The starting design is a 64-residue minibinder that rests its second and third helices against a mostly helical patch of its target, a TrkA-N domain-containing protein from Lentzea. None of these binders has been made or assayed, so every structure and outcome here is a computed prediction.

Target sequence, possibly one domain of the protein: MTDHILVIGYGDTGRCAVNAVLAAQPDARLTVLDIDLFAVVEAMANGASAILGDGRDRCALDEAAIDAADRVIVAVPDDLAAFLITRAVRPYNPDAVIVVVIREAENHALFLSSDATSVHIRHPDELT

Starting binder: NPMTWEEFMELQGNIDDFLQFILDNPDATDKEIAAKAMEYFQDMSVEKRQIFARSFREFMERNQ

Predicted structure:
Amino acid sequence: MTDHILVIGYGDTGRCAVNAVLAAQPDARLTVLDIDLFAVVEAMANGASAILGDGRDRCALDEAAIDAADRVIVAVPDDLAAFLITRAVRPYNPDAVIVVVIREAENHALFLSSDATSVHIRHPDELT
Amino acid sequence: NPMTWEEFMELQGNIDDFLQFILDNPDATDKEIAAKAMEYFQDMSVEKRQIFARSFREFMERNQ
């Protein structure tokens, strides 16, 4: 009944994604996954559940309940890491809507063979 | 709206206790530190939590 949304990466992009989810779907179960302790503490401070871990790591994805996620937003600032996370996530949840936000347009080609549902290019002053 | 002096002093006390926990537990994992922060957040407004989180980051940056 309630959507489960996982945001991987809580930098500027991830923060915007979390705020958009909270505004549009206030009843959604929202989890943040980030490798950085300060990001995790900041996400918890803003009202999200947060897991400290690497989005490529099986144990971290299990802790974030990846198998139950309806939507996964990959918002890490490194586009290669985003690609590797996307590849790590899809085997655990074949039905999830996987949205990837990338920073460099030239890296879009990395995702041509990925199982991401959509890939968006983030500009500094724009939300996709 | 504005935080009272009593609320400010309580927040500062909670921040100091948390930072002292970090100093007293040099072997604490990052997961343990995050869990400890969550203990304080349960009774805090978003504004207070954000001040707490910023104070934590600043402390760790100065002590690196």

On binder helix 2, Asp30 and Ile33 lie against target Leu37, Met38 meets target Met44, and Phe41 covers target Val41, Met44 and Ala45. Binder Lys31 reaches target Leu52 and forms a salt bridge with target Glu63. On helix 3, Arg49 touches target Ala45, Ala53 touches target Glu42, and Phe56 spans target Leu37, Phe38 and Val41. Binder Arg57 and Met60 both lean on target Phe38, with the arginine also pairing with target Glu42.

What p.Ala37Ile does, basically, is boost predicted binding. The alanine on binder helix 2 only grazes target Val41, whereas isoleucine sits firmly against it, probably filling a hydrophobic gap. Elsewhere, binder Lys31 gains a hydrogen bond to the backbone of target Leu52, binder Gln50 picks up target Ala45, and binder Phe41 lets go of target Val41. The variant becomes the running best.

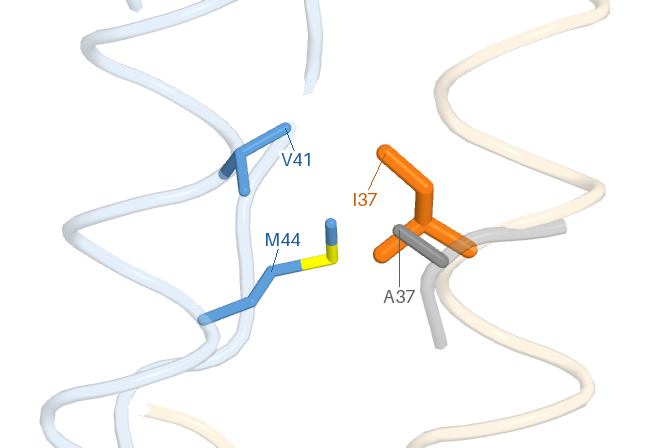
Binder edit p.Ala37Ile beside target Val41 and Met44, with the old side chain gray, the new one orange and target residues blue. Only one of the repeated predictions is pictured each time, with dashes for its possible hydrogen bonds; the discussion ignores those that don't recur across predictions.

With p.Phe56Pro, predicted binding weakens sharply. The phenylalanine on binder helix 3 covers target Leu37, Phe38 and Val41, and the proline variant has no reliable placement on the target. Proline removes the aromatic ring and also lacks the backbone NH that a helix uses for hydrogen bonding, so either loss could contribute. Phe56 stays.

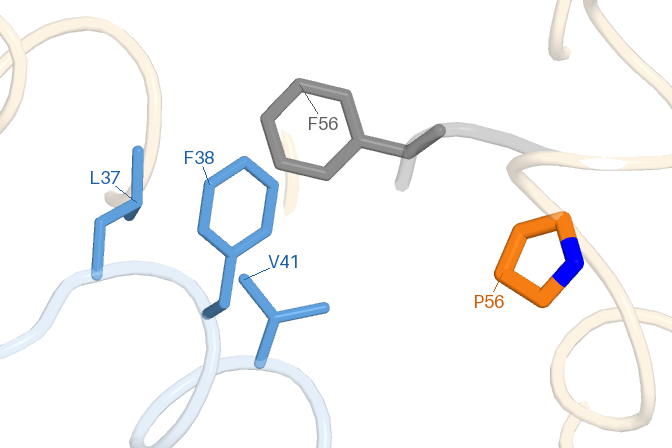
Binder edit p.Phe56Pro, overlaid on the earlier design's pose, with target Leu37, Phe38 and Val41.

Predicted binding verdict, p.Phe56Leu in the binder: much worse. Leucine is hydrophobic and comfortable in a helix, yet the fit against target Leu37, Phe38 and Val41 gives way to an uncertain pose. This suggests that the patch needs the breadth or flat shape of the ring as well as a nonpolar surface. The edit is dropped.

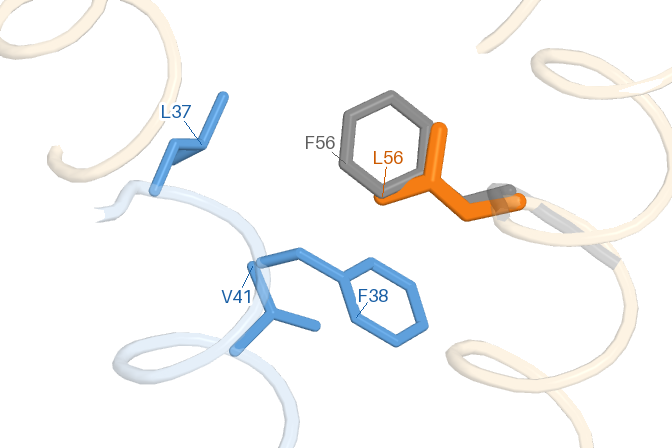
Binder edit p.Phe56Leu with target Leu37, Phe38 and Val41.

What p.Lys31Trp does is reduce modelled binding. The lysine on binder helix 2 lies along target Leu52, hydrogen-bonds to its backbone and pairs with target Glu63, while tryptophan only brushes those residues. A bulky neutral ring seems a poor substitute for a flexible, positively charged side chain here. The running best keeps Lys31.

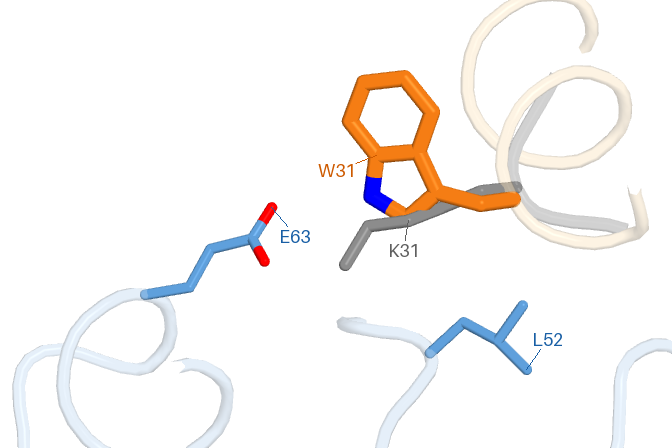
Binder edit p.Lys31Trp near target Leu52 and Glu63.

With p.Phe41Asp, computed binding falls steeply. The phenylalanine on binder helix 2 rests on target Met44 and Ala45, but with aspartate the complex has no dependable arrangement. A likely reason is that a short, charged side chain covers little of this nonpolar surface and is costly to remove from water. The variant is set aside.

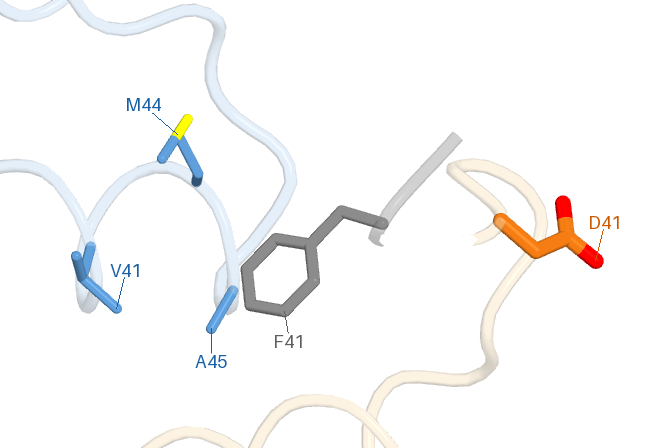
Binder edit p.Phe41Asp, overlaid on the earlier design's pose, with target Val41, Met44 and Ala45.

The predicted verdict on p.Met60Ile is weaker binding. Both side chains reach from binder helix 3 to target Phe38, so the contacts do not explain the drop. Possibly the flexible methionine adapts to the ring better than isoleucine, which branches close to the backbone. Met60 is retained.

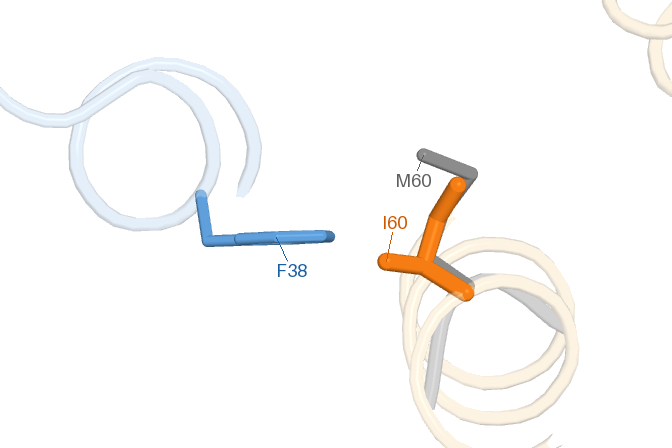
Binder edit p.Met60Ile beside target Phe38.

In effect, p.Asp30Val cuts predicted binding severely. The aspartate on binder helix 2 touches target Leu37, and the valine variant cannot be placed with confidence. Although a leucine neighbour might seem to invite a hydrophobic residue, this position may need a polar side chain or may not tolerate valine's branching. The running best is unchanged.

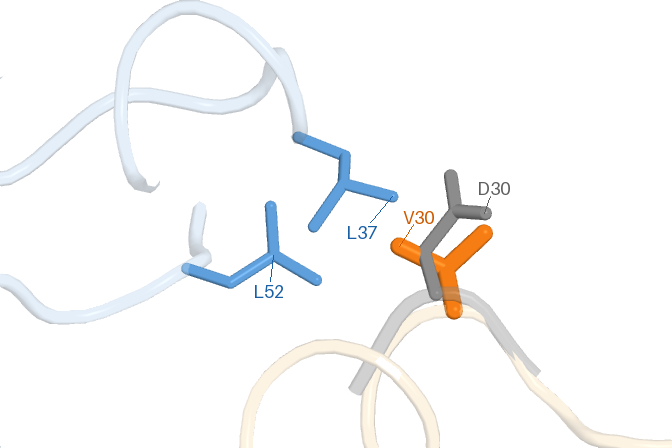
Binder edit p.Asp30Val with target Leu37 and Leu52.

With p.Val46Ile/p.Phe56Gln, binding is expected to weaken greatly. Both positions are on binder helix 3, where Val46 skims target Ala45 and Phe56 covers target Leu37, Phe38 and Val41. The variant has no trustworthy pose to compare. Replacing the ring with a polar amide is the likelier cause, given the earlier results at position 56, but the pair does not separate the effects. Neither edit is kept from this variant.

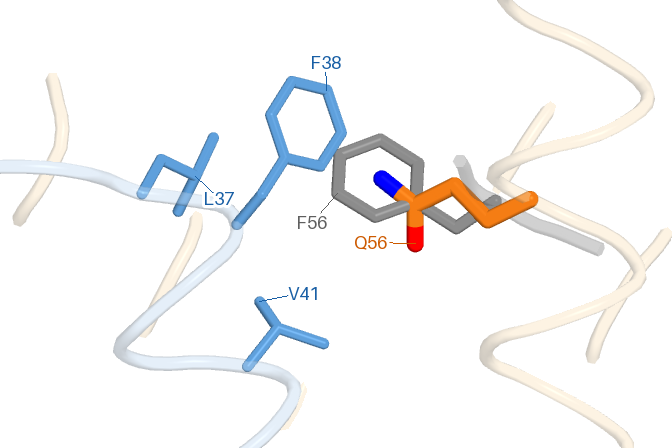
Binder edit p.Phe56Gln, overlaid on the earlier design's pose, with target Leu37, Phe38 and Val41.

Computed binding verdict, p.Ala34Val in the binder: improved. The alanine on helix 2 makes only glancing contact with target Leu37, Val40 and Met44, whereas valine settles against target Val40 and Met44. The added methyl groups probably take up spare room along the nonpolar face of the target helix. Val34 joins Ile37 in the running best.

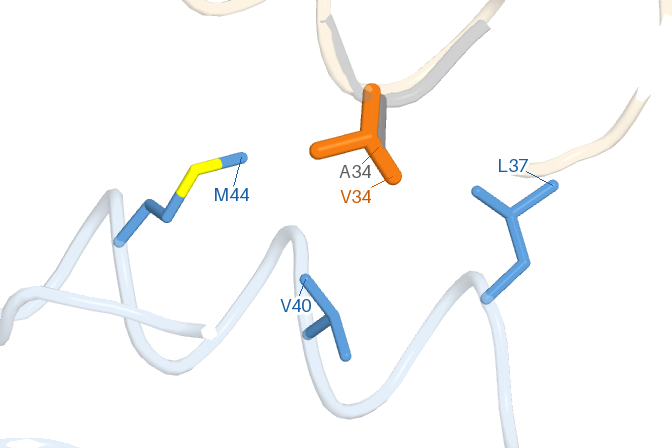
Binder edit p.Ala34Val among target Leu37, Val40 and Met44.

What p.Phe41Leu/p.Arg57Ile does, basically, is leave predicted binding about where it is. On binder helix 2, leucine keeps the phenylalanine's contact with target Met44 but loses target Ala45. On helix 3, the arginine touches only target Phe38 in the current running best, and isoleucine touches both that ring and target Glu42. The edits may each be tolerated or may offset one another. Neither is carried forward.

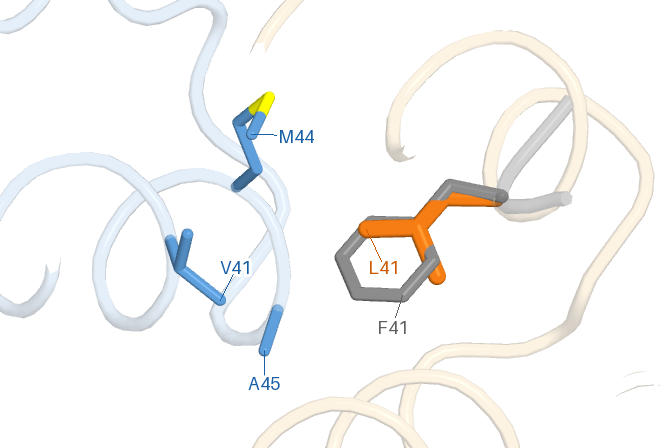
Binder edit p.Phe41Leu with target Val41, Met44 and Ala45.

With p.Phe56Leu, now in a binder carrying Val34, modelled binding again weakens sharply. Without the ring over target Leu37, Phe38 and Val41, no convincing pose emerges. The extra packing from binder helix 2 apparently cannot make up for the smaller side chain on helix 3, and Phe56 stays.

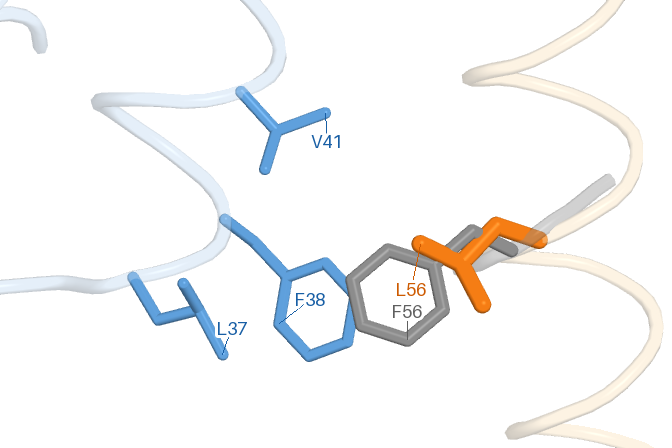
Binder edit p.Phe56Leu beside target Leu37, Phe38 and Val41.

The predicted verdict on p.Ile37Ala is far weaker binding. Returning this binder position to alanine removes its contact with target Val41 and leaves it without a lasting partner. Binder Phe41 regains its own contact with target Val41, but that does not appear to compensate. Binder Ile37 seems to matter even with Val34 a helical turn away, and it remains.

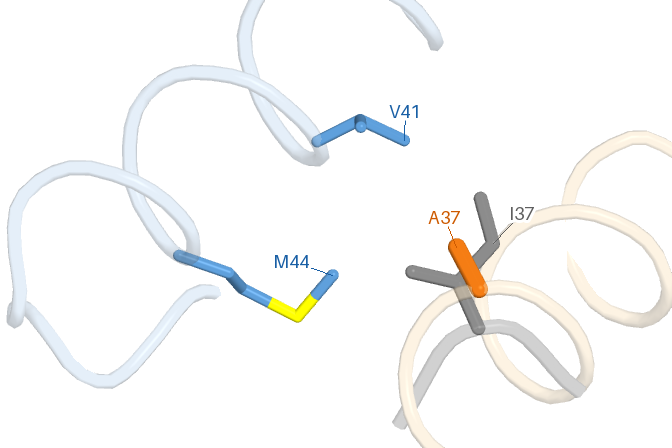
Binder edit p.Ile37Ala near target Val41 and Met44.

What p.Asp30Asn/p.Val46Ile does is strengthen predicted binding. On binder helix 2, asparagine keeps the aspartate's contact with target Leu37, offering a similar polar shape without the charge. On helix 3, the valine now rests on target Asn46, while isoleucine lightly brushes target Ala45, Asn46 and Gly47. These contacts give no clear reason for the gain, and neither edit can be credited alone. Both enter the running best.

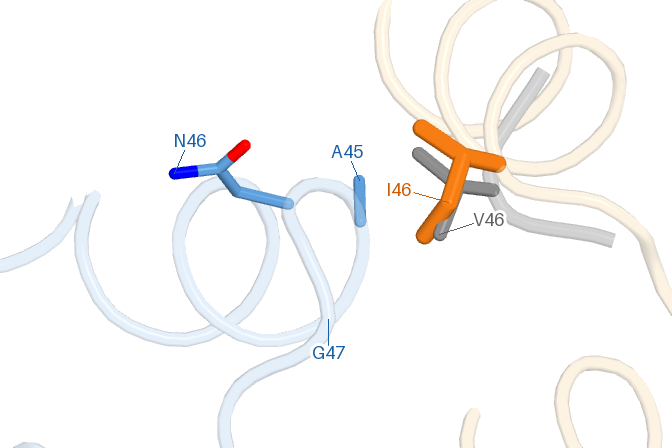
Binder edit p.Val46Ile with target Ala45, Asn46 and Gly47.

With p.Glu47Gln, computed binding drops a long way. Neither side chain at this position on binder helix 3 holds a contact with the target, yet the interface shifts. Binder Asn30 leaves target Leu37 to lie against target Leu52 and hydrogen-bond to its backbone. Binder Lys31 still touches target Glu63 but loses the salt bridge, and binder Val34 loses target Val40. The glutamate may help position the helices indirectly, though how is unclear. It is retained.

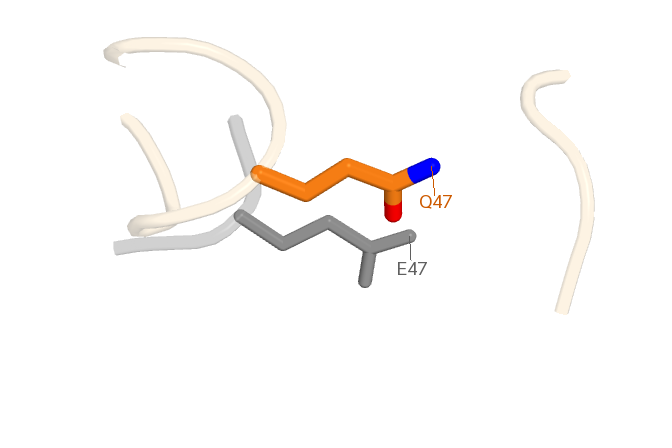
Binder edit p.Glu47Gln, with no target residue near enough to draw.

Predicted binding verdict, p.Asp43Thr/p.Arg62Ala in the binder: roughly steady. Position 43 on helix 2 and position 62 on helix 3 have no persistent contact with the target before or after, which is consistent with the lack of effect. The running best stays as it is.

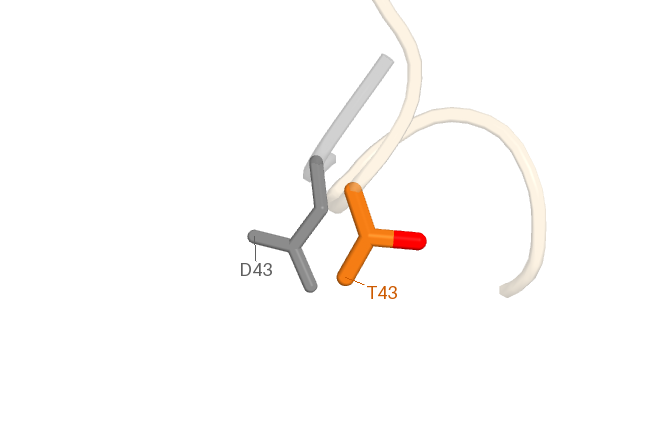
Binder edit p.Asp43Thr, with no target residue near enough to draw.

In effect, p.Phe41Val greatly reduces expected binding. The phenylalanine on binder helix 2 covers target Met44 and Ala45, whereas valine scarcely reaches the methionine. Binder Val34 also loses target Met44, and binder Ile37 loses target Val41. Valine is probably too short to support this stretch of the interface, which would fit the longer leucine being tolerated in the earlier pair. Phe41 stays.

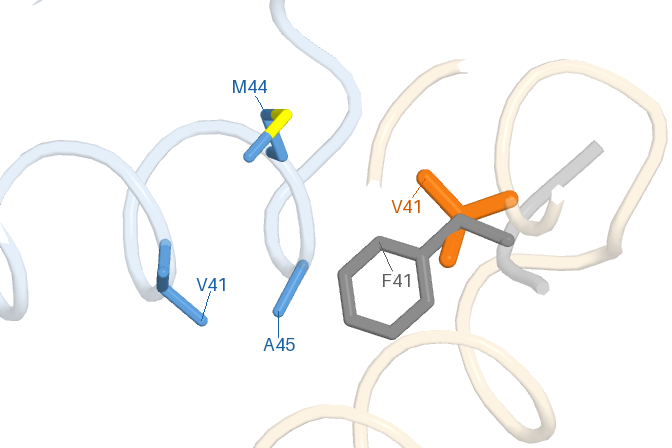
Binder edit p.Phe41Val with target Val41, Met44 and Ala45.

With p.Arg57Leu, predicted binding weakens. In this running best, the arginine on binder helix 3 lies against target Phe38 and forms a salt bridge with target Glu42. Leucine touches both but cannot pair with the charge, which plausibly explains the loss. The earlier isoleucine at this position comes with another edit and replaces an arginine lacking that bridge, so its neutral result need not conflict. Arg57 is kept.

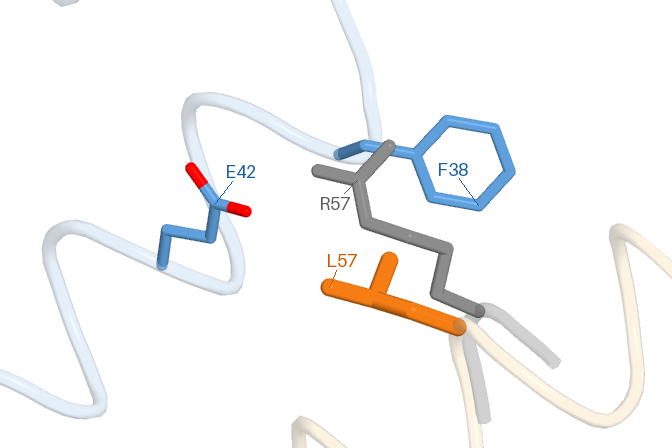
Binder edit p.Arg57Leu beside target Phe38 and Glu42.

The best design overall carries p.Asp30Asn/p.Ala34Val/p.Ala37Ile/p.Val46Ile. It is predicted to bind far better than the starting design, and its interface is modelled with confidence.

Final binder: NPMTWEEFMELQGNIDDFLQFILDNPDATNKEIVAKIMEYFQDMSIEKRQIFARSFREFMERNQ

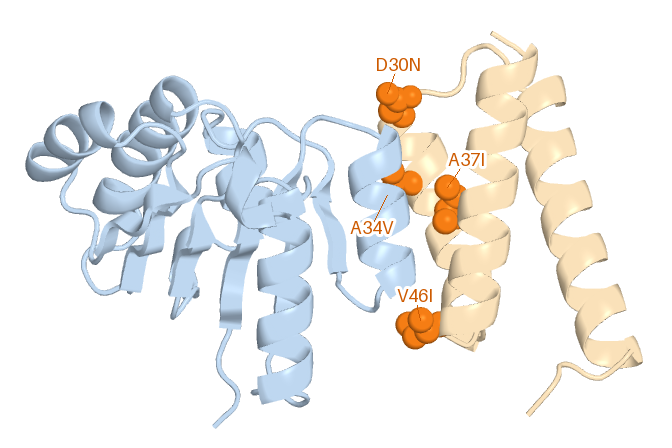
The whole final complex, with the target pale blue, the binder pale orange and side chains that differ from the start as orange spheres.

The predictions favor a binder that closely covers the target's nonpolar helical face, formed by Leu37, Phe38, Val40, Val41, Met44 and Ala45. On binder helix 2, that means valine at 34 and isoleucine at 37, alongside Ile33 and Met38. Position 41 suits a large hydrophobic residue such as phenylalanine, with leucine a possible alternative seen only in a pair. On binder helix 3, they favor the phenylalanine ring at 56 and methionine at 60, both against target Phe38.

Around that core, they favor positive charges at binder Lys31 and Arg57, facing target Glu63 and Glu42 respectively. Binder Arg49 and Gln50 rest on target Ala45, and the arginine also hydrogen-bonds to the backbone of target Met44. Binder Asn30 and Ile46 are favored as a pair.

The binder changes to avoid, by these predictions, are alanine at 34 or 37, valine or aspartate at 41, and proline, leucine or glutamine at 56. Valine at 30, tryptophan at 31, leucine at 57 and isoleucine at 60 are also disfavored. So is swapping Glu47 for glutamine, even though that position makes no lasting contact with the target.